Q: The target is a DUF1543 domain-containing protein from Gammaproteobacteria.

Target sequence: MTSILSGCPRKYEIESSRYREILVNLYMFYLGGNAGKSNIEVHDIQFVAANTPEEAWPTLKKAWFGDKNKVHLDGYTHITWVDGYSVSLEDTPASDPQKLFFVNVGAYRPDTLAELHEFGLFVAEDAKQARKQALSRLLSGAAQQHKDNLKDVDNCLLLDKVGDSYLHLTPMTEGQLDRPAWQGYQPI

Starting minibinder: GQSFRRNEDGSFTLTLEASSDEEAREELIRFLARRLGEEARERLEKMSFEELLKLLAELFNPGKDAKIVFVGDNYVVVEFPDGEKQKVRVRRLQ

Predicted structure:
């Protein structure tokens, strides 16, 4: 007579792999959807470490701040290079003093009701430097001397660990800003 | 029962029949003692699980002493004298 315990494991697997043979990509996703009774669509940027973009969908839905059944993907970018550095994910923490930051900047114009927003990725040693770079580089077309006092950082996120992976930056002066892999509308 | 596979690069898979973390540890110790000698059992029983994983990596990579360079939630990363690293991960399976 055989008895099976529900929910208990029956096996443990101990598996090794060469560290340098594990490749995980850093993706930046632009999400859209609804939150409560909002009259306009809301959006968010989320970062996921995955082998393919589709593997990220459960993580994105979990991270979505709005209605869980009304979220879609507007696009994504595979992040490989920022500010003269190659970007990779590894299983161990980086020791380099340079770090990757996501910074969102907002500004007001006198003739525009809605706050203008722009975000980007910046390499810096700390959040203070990242914020300074972002204020200098984002929304620069809207900046006038008086209006610069209305521009401020809305959020600054350190990207040192994404999922179970650690972010590494390796100098690479000749590179290209990553372009969106696609843009559109994908419910998740 | 227990089953294992060793790849040419020294990576490996070990499967243990166990229904709890404590049982899995006992099975891992039994596996190691069988190969290192039963006189090692008392020493193995005093080791942390992370240290047991390091020994397992050394067993599959003879002649290479390993050191733990990182401890994760369900894995360790070990480094061998030649600078090569392996991630040793534990998964519970049904």
């Amino acid at each position: 007579m055989t008895s099976i315990l529900s929910g208990c494991p029956r096996k443990y697997e101990i598996e090794s792999s060469r560290y340098r043979e594990i490749l995980v990509n850093l993706y930046m996703f632009y999400l859209g959807g609804n939150a409560g009774k909002s009259n306009i669509e809301v959006h968010d940027i989320q970062f996921v470490a995955a082998n393919t973009p589709e593997e990220a969908w459960p993580t994105l839905k979990k991270a979505w701040f709005g209605d869980k059944n009304k979220v879609h993907l507007d696009g994504y970018t595979h992040i490989t290079w920022v500010d003269g550095y190659s970007v990779s994910l590894e299983d161990t923490p980086a020791s380099d003093p340079q770090k990757l930051f996501f910074v969102n900047v907002g500004a007001y114009r006198p003739d525009t009701l809605a706050e203008l927003h722009e975000f980007g990725l910046f390499v810096a040693e700390d959040a203070k430097q990242a914020r300074k770079q972002a204020l200098s580089r984002l929304l620069s077309g809207a900046a006038q001397q008086h209006k610069d006092n209305l521009k401020d950082v809305d959020n600054c996120l350190l990207l040192d660990k994404v999922g179970d992976s650690y972010l590494h930056l390796t100098p690479m002066t000749e590179g290209q800003l990553d372009r969106p892999a696609w843009q559109g509308y994908q419910p998740i | 029962g227990q089953s294992f596979r060793r790849n040419e690069d020294g990576s490996f898979t070990l499967t243990l029949e166990a229904s709890s973390d404590e049982e899995a540890r006992e099975e891992l110790i039994r596996f190691l003692a069988r190969r290192l000698g039963e006189e090692a059992r008392e020493r193995l029983e005093k080791m942390s699980f992370e240290e047991l994983l390091k020994l397992l990596a050394e067993l599959f990579n003879p002649g290479k002493d390993a050191k733990i360079v990182f401890v994760g939630d369900n894995y360790v990363v070990v480094e061998f004298p030649d600078g090569e690293k392996q991630k040793v991960r534990v998964r519970r399976l049904q």

The structures and binding effects discussed here, however plausible, are computed rather than measured.

Does A24W/K85Y/R89K compromise binding relative to the starting design?

A: Yes, it is predicted to, so the start remains the reference. There, binder Ala24 rests against target Tyr12, while binder Lys85 and Arg89 form backbone hydrogen bonds with target Tyr19 and Glu15. The variant has no reliable pose, and no single mutation can be blamed.

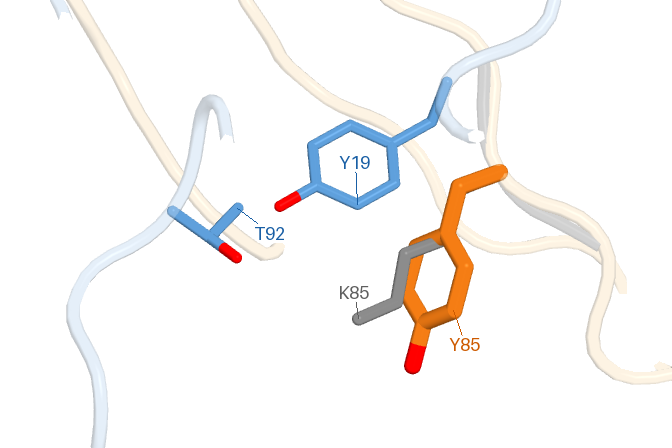
K85Y overlaid on the earlier pose, with the old side chain gray, the new one orange, and target Tyr19 and Thr92 blue. Each close-up shows one of several predicted models, with close polar atoms joined by dashes; the discussion ignores those that don't recur across predictions.

Q: Weaker or stronger: the binder with V71A?

A: Neither, by prediction, so the reference stands. Neither side chain steadily touches the target, though binder Val90 gains contact with target Ile14.

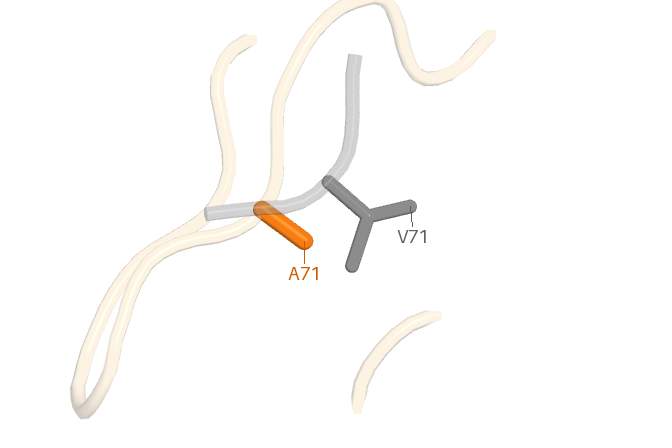
V71A, with no target residue near enough to draw.

Q: Is it true, as my colleague thinks, that K87F binds more poorly?

A: No, it is predicted to bind far more strongly and becomes the reference. Binder Phe87 keeps the backbone bond to target Ser17, trading lysine's salt bridge with target Asp91 for packing against Tyr19, Glu54 and Trp57. This partly aromatic patch probably suits a nonpolar ring better than a flexible, charged chain. Binder Phe70 also shifts from target Thr92 and Pro93 to Pro58, Lys61 and Lys62.

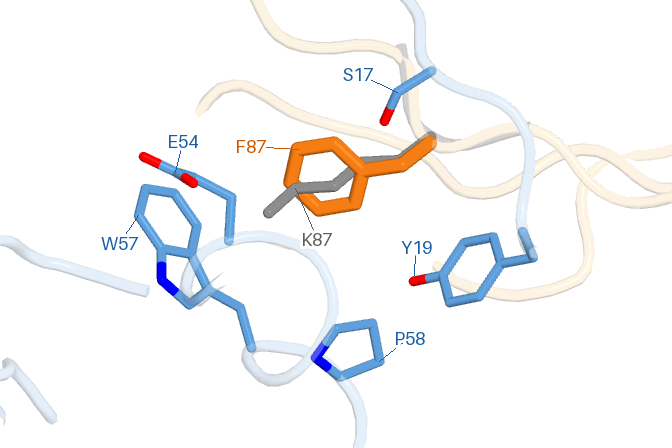
K87F near target Ser17, Tyr19, Glu54 and Trp57, with the old binder overlaid on the new pose.

Q: How does S19F/K85R/Q86W compare with the reference in affinity?

A: It falls far short in the prediction and is dropped. In the reference, binder Ser19 grazes the target, Lys85 lies against target Tyr19, and binder Gln86 hydrogen-bonds to target Ser16. A bulky tryptophan might disrupt that bond, but without a dependable pose the cause stays open.

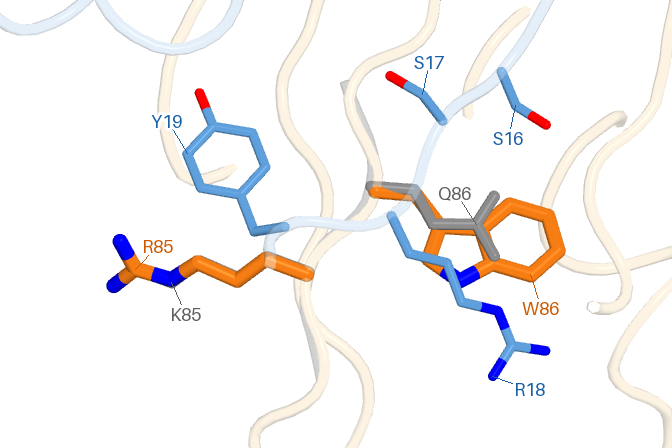
Q86W and K85R beside target Ser16, Ser17, Arg18 and Tyr19.

Q: Does D73P compromise binding?

A: Yes, predicted binding suffers severely, and the reference stays. Binder Asp73, in a loop, touches target Pro187 and forms a backbone hydrogen bond with Ile188. The variant cannot be placed confidently. Proline lacks an amide hydrogen and restricts the backbone, either of which could spoil this contact.

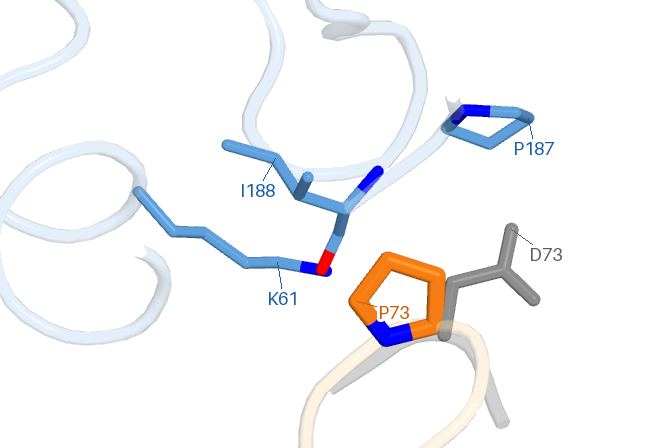
D73P overlaid on the earlier pose, near target Lys61, Pro187 and Ile188.

Q: Weaker or stronger with F12N?

A: Neither, as modelled, and it is not kept. Binder Asn12 retains the backbone pairing with target Ser16 but loses phenylalanine's packing there, suggesting the ring is dispensable. New contacts from binder Ser11 to target Glu15 and Ser17 may offset losses elsewhere, including binder Leu14's packing against target Ile14.

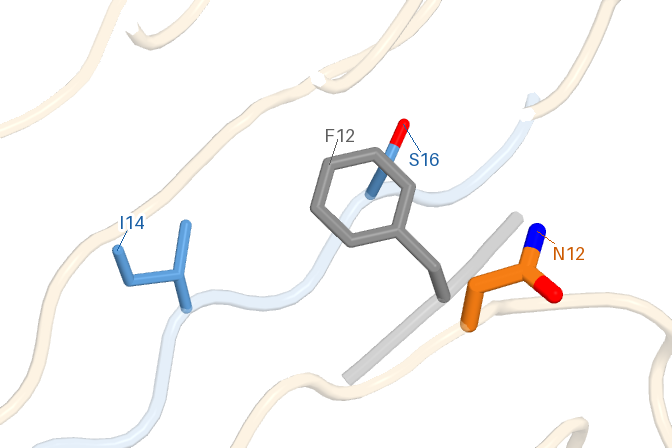
F12N beside target Ile14 and Ser16.

Q: My colleague thinks F87Y binds more poorly. Is that so?

A: Yes, far more poorly by prediction, so binder Phe87 stays. Tyrosine adds only a hydroxyl to the ring that sits against target Tyr19, Glu54 and Trp57. The site may lack room or a hydrogen-bond partner for it, though there is no trustworthy pose to confirm this.

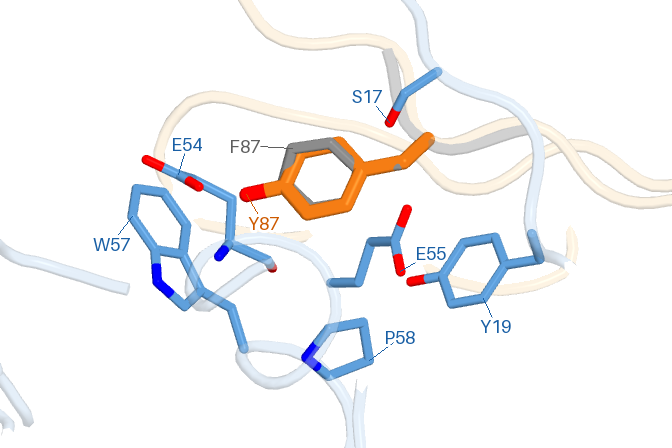
F87Y overlaid on the earlier pose, near target Tyr19, Glu54, Trp57 and Pro58.

Q: How does S11F/A18S/D21E compare with the reference?

A: Its computed affinity falls far short, and it is set aside. Binder Phe11 gains packing along target Ser16 to Arg18. However, target Tyr12 loses binder Ala18's packing and hydrogen bonds from the Asp21 side chain and Ser20 backbone, although the new Glu21 touches it. Binder Gln86 also loses its bond to target Ser16. Together, these losses plausibly outweigh the gains.

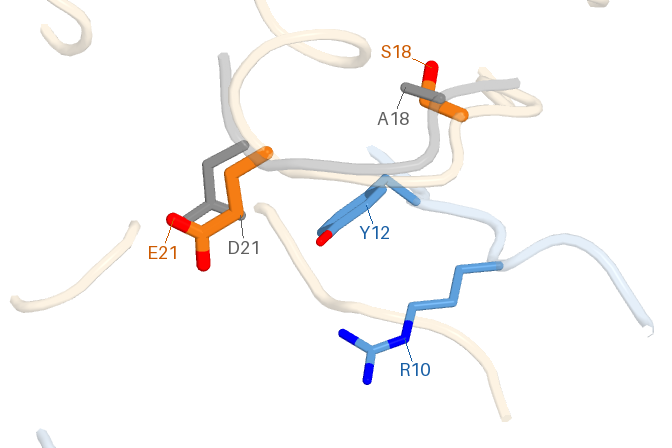
A18S and D21E beside target Arg10 and Tyr12.

Q: Does K85A compromise binding?

A: No, it is predicted to match the reference, which stands. Binder Ala85 keeps both the backbone bond and the packing with target Tyr19, so lysine's length and charge seem unnecessary.

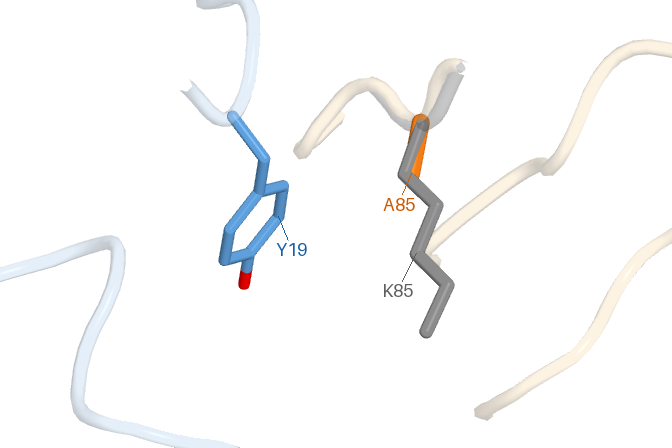
K85A beside target Tyr19.

Q: Weaker or stronger: the binder with E17P/S19F/V71A?

A: Stronger, by prediction, and all three mutations join K87F in the reference. Binder Phe19 lies against target Arg10, which serine only brushed, while binder Pro17 hardly touches the target and Ala71 makes no steady contact. Backbone bonds appear from binder Ala18 to target Lys11 and from binder Leu93 to target Arg10. V71A alone was neutral earlier, which points toward the other two without separating them.

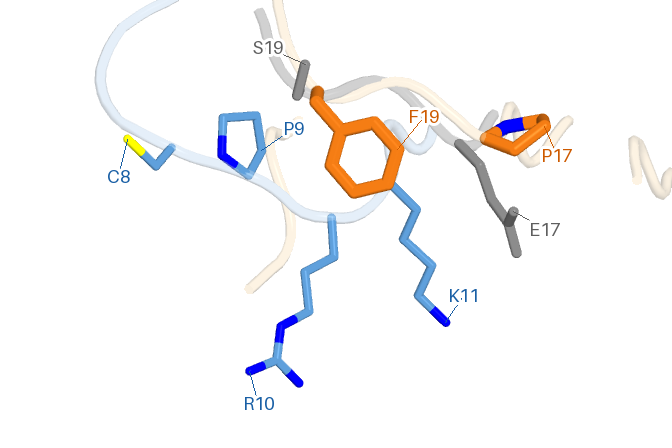
S19F and E17P near target Cys8, Pro9, Arg10 and Lys11.

Q: Does L14G bind more poorly, as my colleague suspects?

A: Yes, the predicted loss is large, so leucine stays. Binder Leu14 meets target Ile14 through both backbone pairing and packing, whereas the variant has no convincing pose. Glycine removes the side chain and adds flexibility, which probably destabilizes this strand.

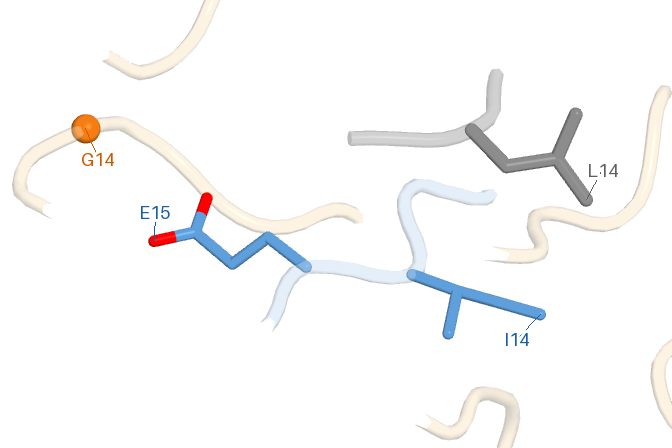
L14G overlaid on the earlier pose, beside target Ile14 and Glu15.

Q: Where does L16F/N74S/V88I stand in affinity?

A: It closely matches the reference in the prediction and is not adopted. Binder Phe16 keeps the backbone bond to target Tyr12 and adds packing against Tyr12 and Ile14. Binder Ile88 touches target Ser16 as valine did, and binder position 74 stays unengaged. The recently gained backbone bonds to target Arg10 and Lys11 disappear, so the added packing comes with losses.

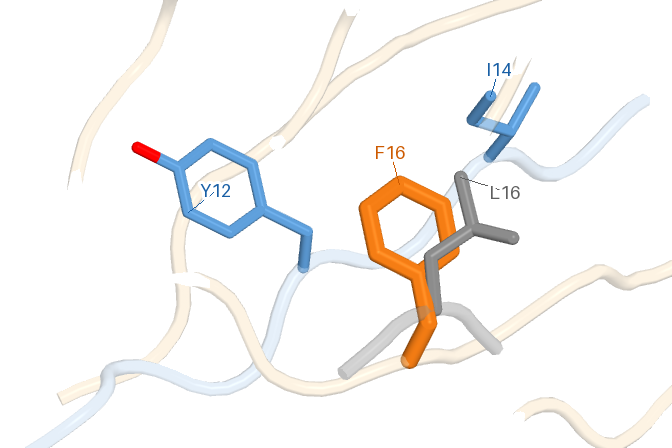
L16F beside target Tyr12 and Ile14.

Q: Does E50Q/R91Q/Q94K compromise binding?

A: Yes, heavily as modelled, and it is discarded. Binder Arg91 forms a backbone bond and a salt bridge with target Glu13, whereas binder Glu50 and Gln94 make little or no contact. Neutral glutamine cannot keep that bridge, making R91Q a suspect, but it is not isolated and the pose is uncertain.

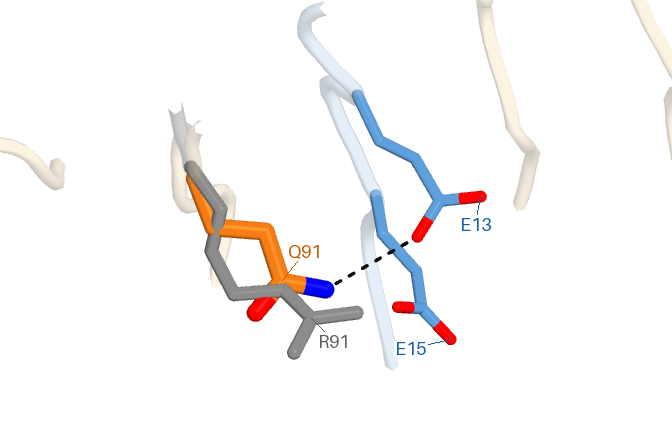
R91Q near target Glu13 and Glu15.

Q: Weaker or stronger with R89Y/V90H/L93A?

A: Much weaker, by prediction, so the reference holds. Binder Tyr89 still touches target Trp57 but lacks arginine's salt bridge to target Glu54 and hydrogen bond to Gln186. Binder His90 only skims target Ile14, where valine packed, and binder Ala93 loses the backbone bond to target Arg10. Any of these could contribute.

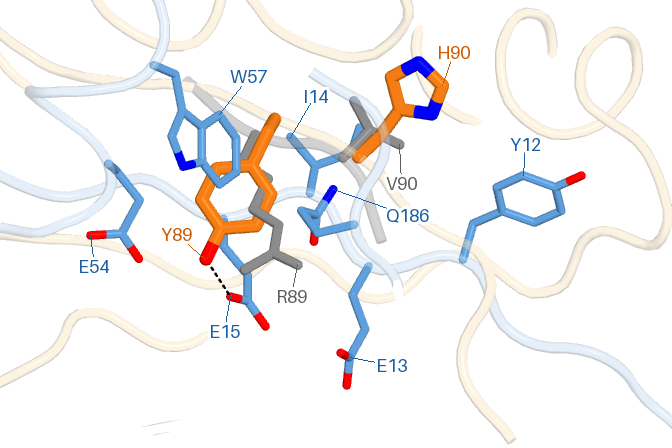
R89Y and V90H near target Ile14, Glu15, Glu54, Trp57 and Gln186.

Q: My colleague expects N74K to bind more poorly. Does it?

A: No, predicted binding is comparable, and the reference is unchanged. Neither side chain steadily contacts the target. Backbone bonds from binder Ala18 and Leu93 to target Lys11 and Arg10 again vanish as packing appears elsewhere, suggesting they are not essential.

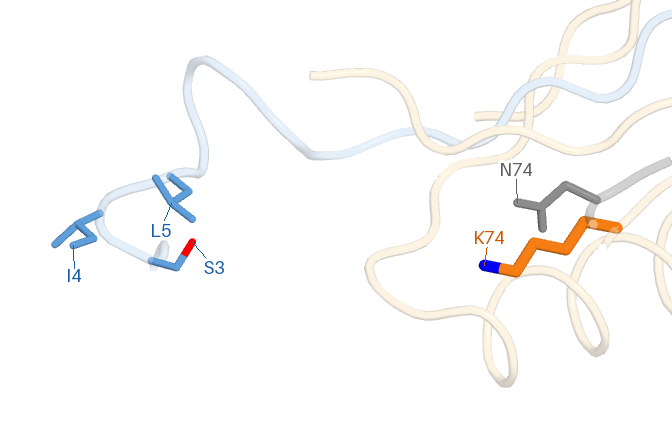
N74K with target Ser3, Ile4 and Leu5.

Q: How does L14F/R89Q/R91K compare with the reference?

A: It falls far short in computed affinity and is not kept. Binder Phe14 preserves leucine's contacts with target Ile14. Binder Gln89 loses the links to target Glu54 and Gln186, and binder Lys91 bridges to target Glu15 instead of Glu13. Backbone pairing survives at all three positions, so the altered charge pairing is a plausible cause, though unproven.

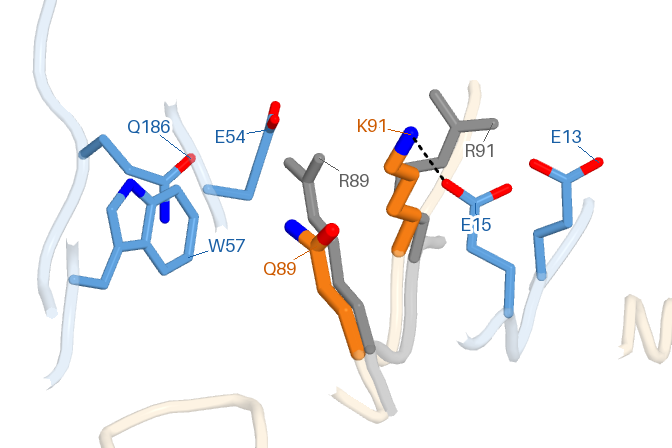
R89Q and R91K near target Glu13, Glu15, Glu54, Trp57 and Gln186.

Q: Does F70K/D73P/F87K compromise binding?

A: Yes, the predicted drop is large, and the reference stays. No credible pose emerges. Lysines replace binder Phe70, which lay against target Pro58, Lys61 and Lys62, and binder Phe87, which met target Tyr19, Glu54 and Trp57. Binder Pro73 and Lys87 were each already disfavored, so the effect of F70K is unknown.

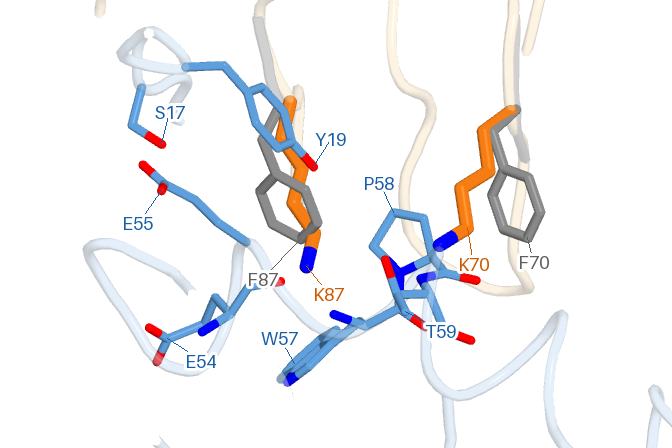
F87K and F70K overlaid on the earlier pose, near target Tyr19, Glu54, Trp57 and Pro58.

Q: Which design is best overall?

A: The one carrying E17P/S19F/V71A/K87F, predicted to bind far better than the start, with a confidently modelled interface.

Final sequence: GQSFRRNEDGSFTLTLPAFSDEEAREELIRFLARRLGEEARERLEKMSFEELLKLLAELFNPGKDAKIVFAGDNYVVVEFPDGEKQFVRVRRLQ

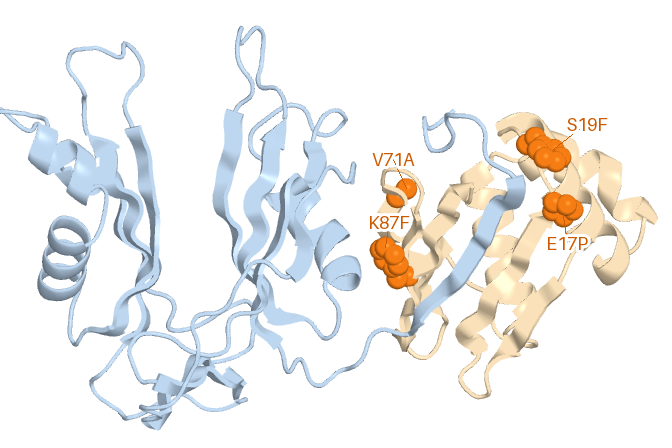
The final complex, with the target pale blue, the binder pale orange, and the E17P/S19F/V71A/K87F side chains as orange spheres.

Q: What does this target want from a binder?

A: The predictions favor two binder strands, around positions 12 to 16 and 85 to 93, pairing backbone to backbone with the target's Arg10 to Tyr19 stretch. The clearest side-chain preference is phenylalanine at binder position 87, against target Tyr19, Glu54 and Trp57. Single mutations also support keeping binder Leu14 against target Ile14, and binder Asp73 beside target Ile188.

Less directly, combined mutations favor binder Arg89 and Arg91 opposite target Glu54 and Glu13, nonpolar binder Val90 on target Ile14, binder Ala18 and Asp21 around target Tyr12, and binder Pro17 together with Phe19. Binder positions 12, 71, 74 and 85 each tolerate at least one substitution.

The predictions disfavor lysine or tyrosine at binder position 87, glycine at 14, proline at 73, and combinations that replace Arg89 or Arg91.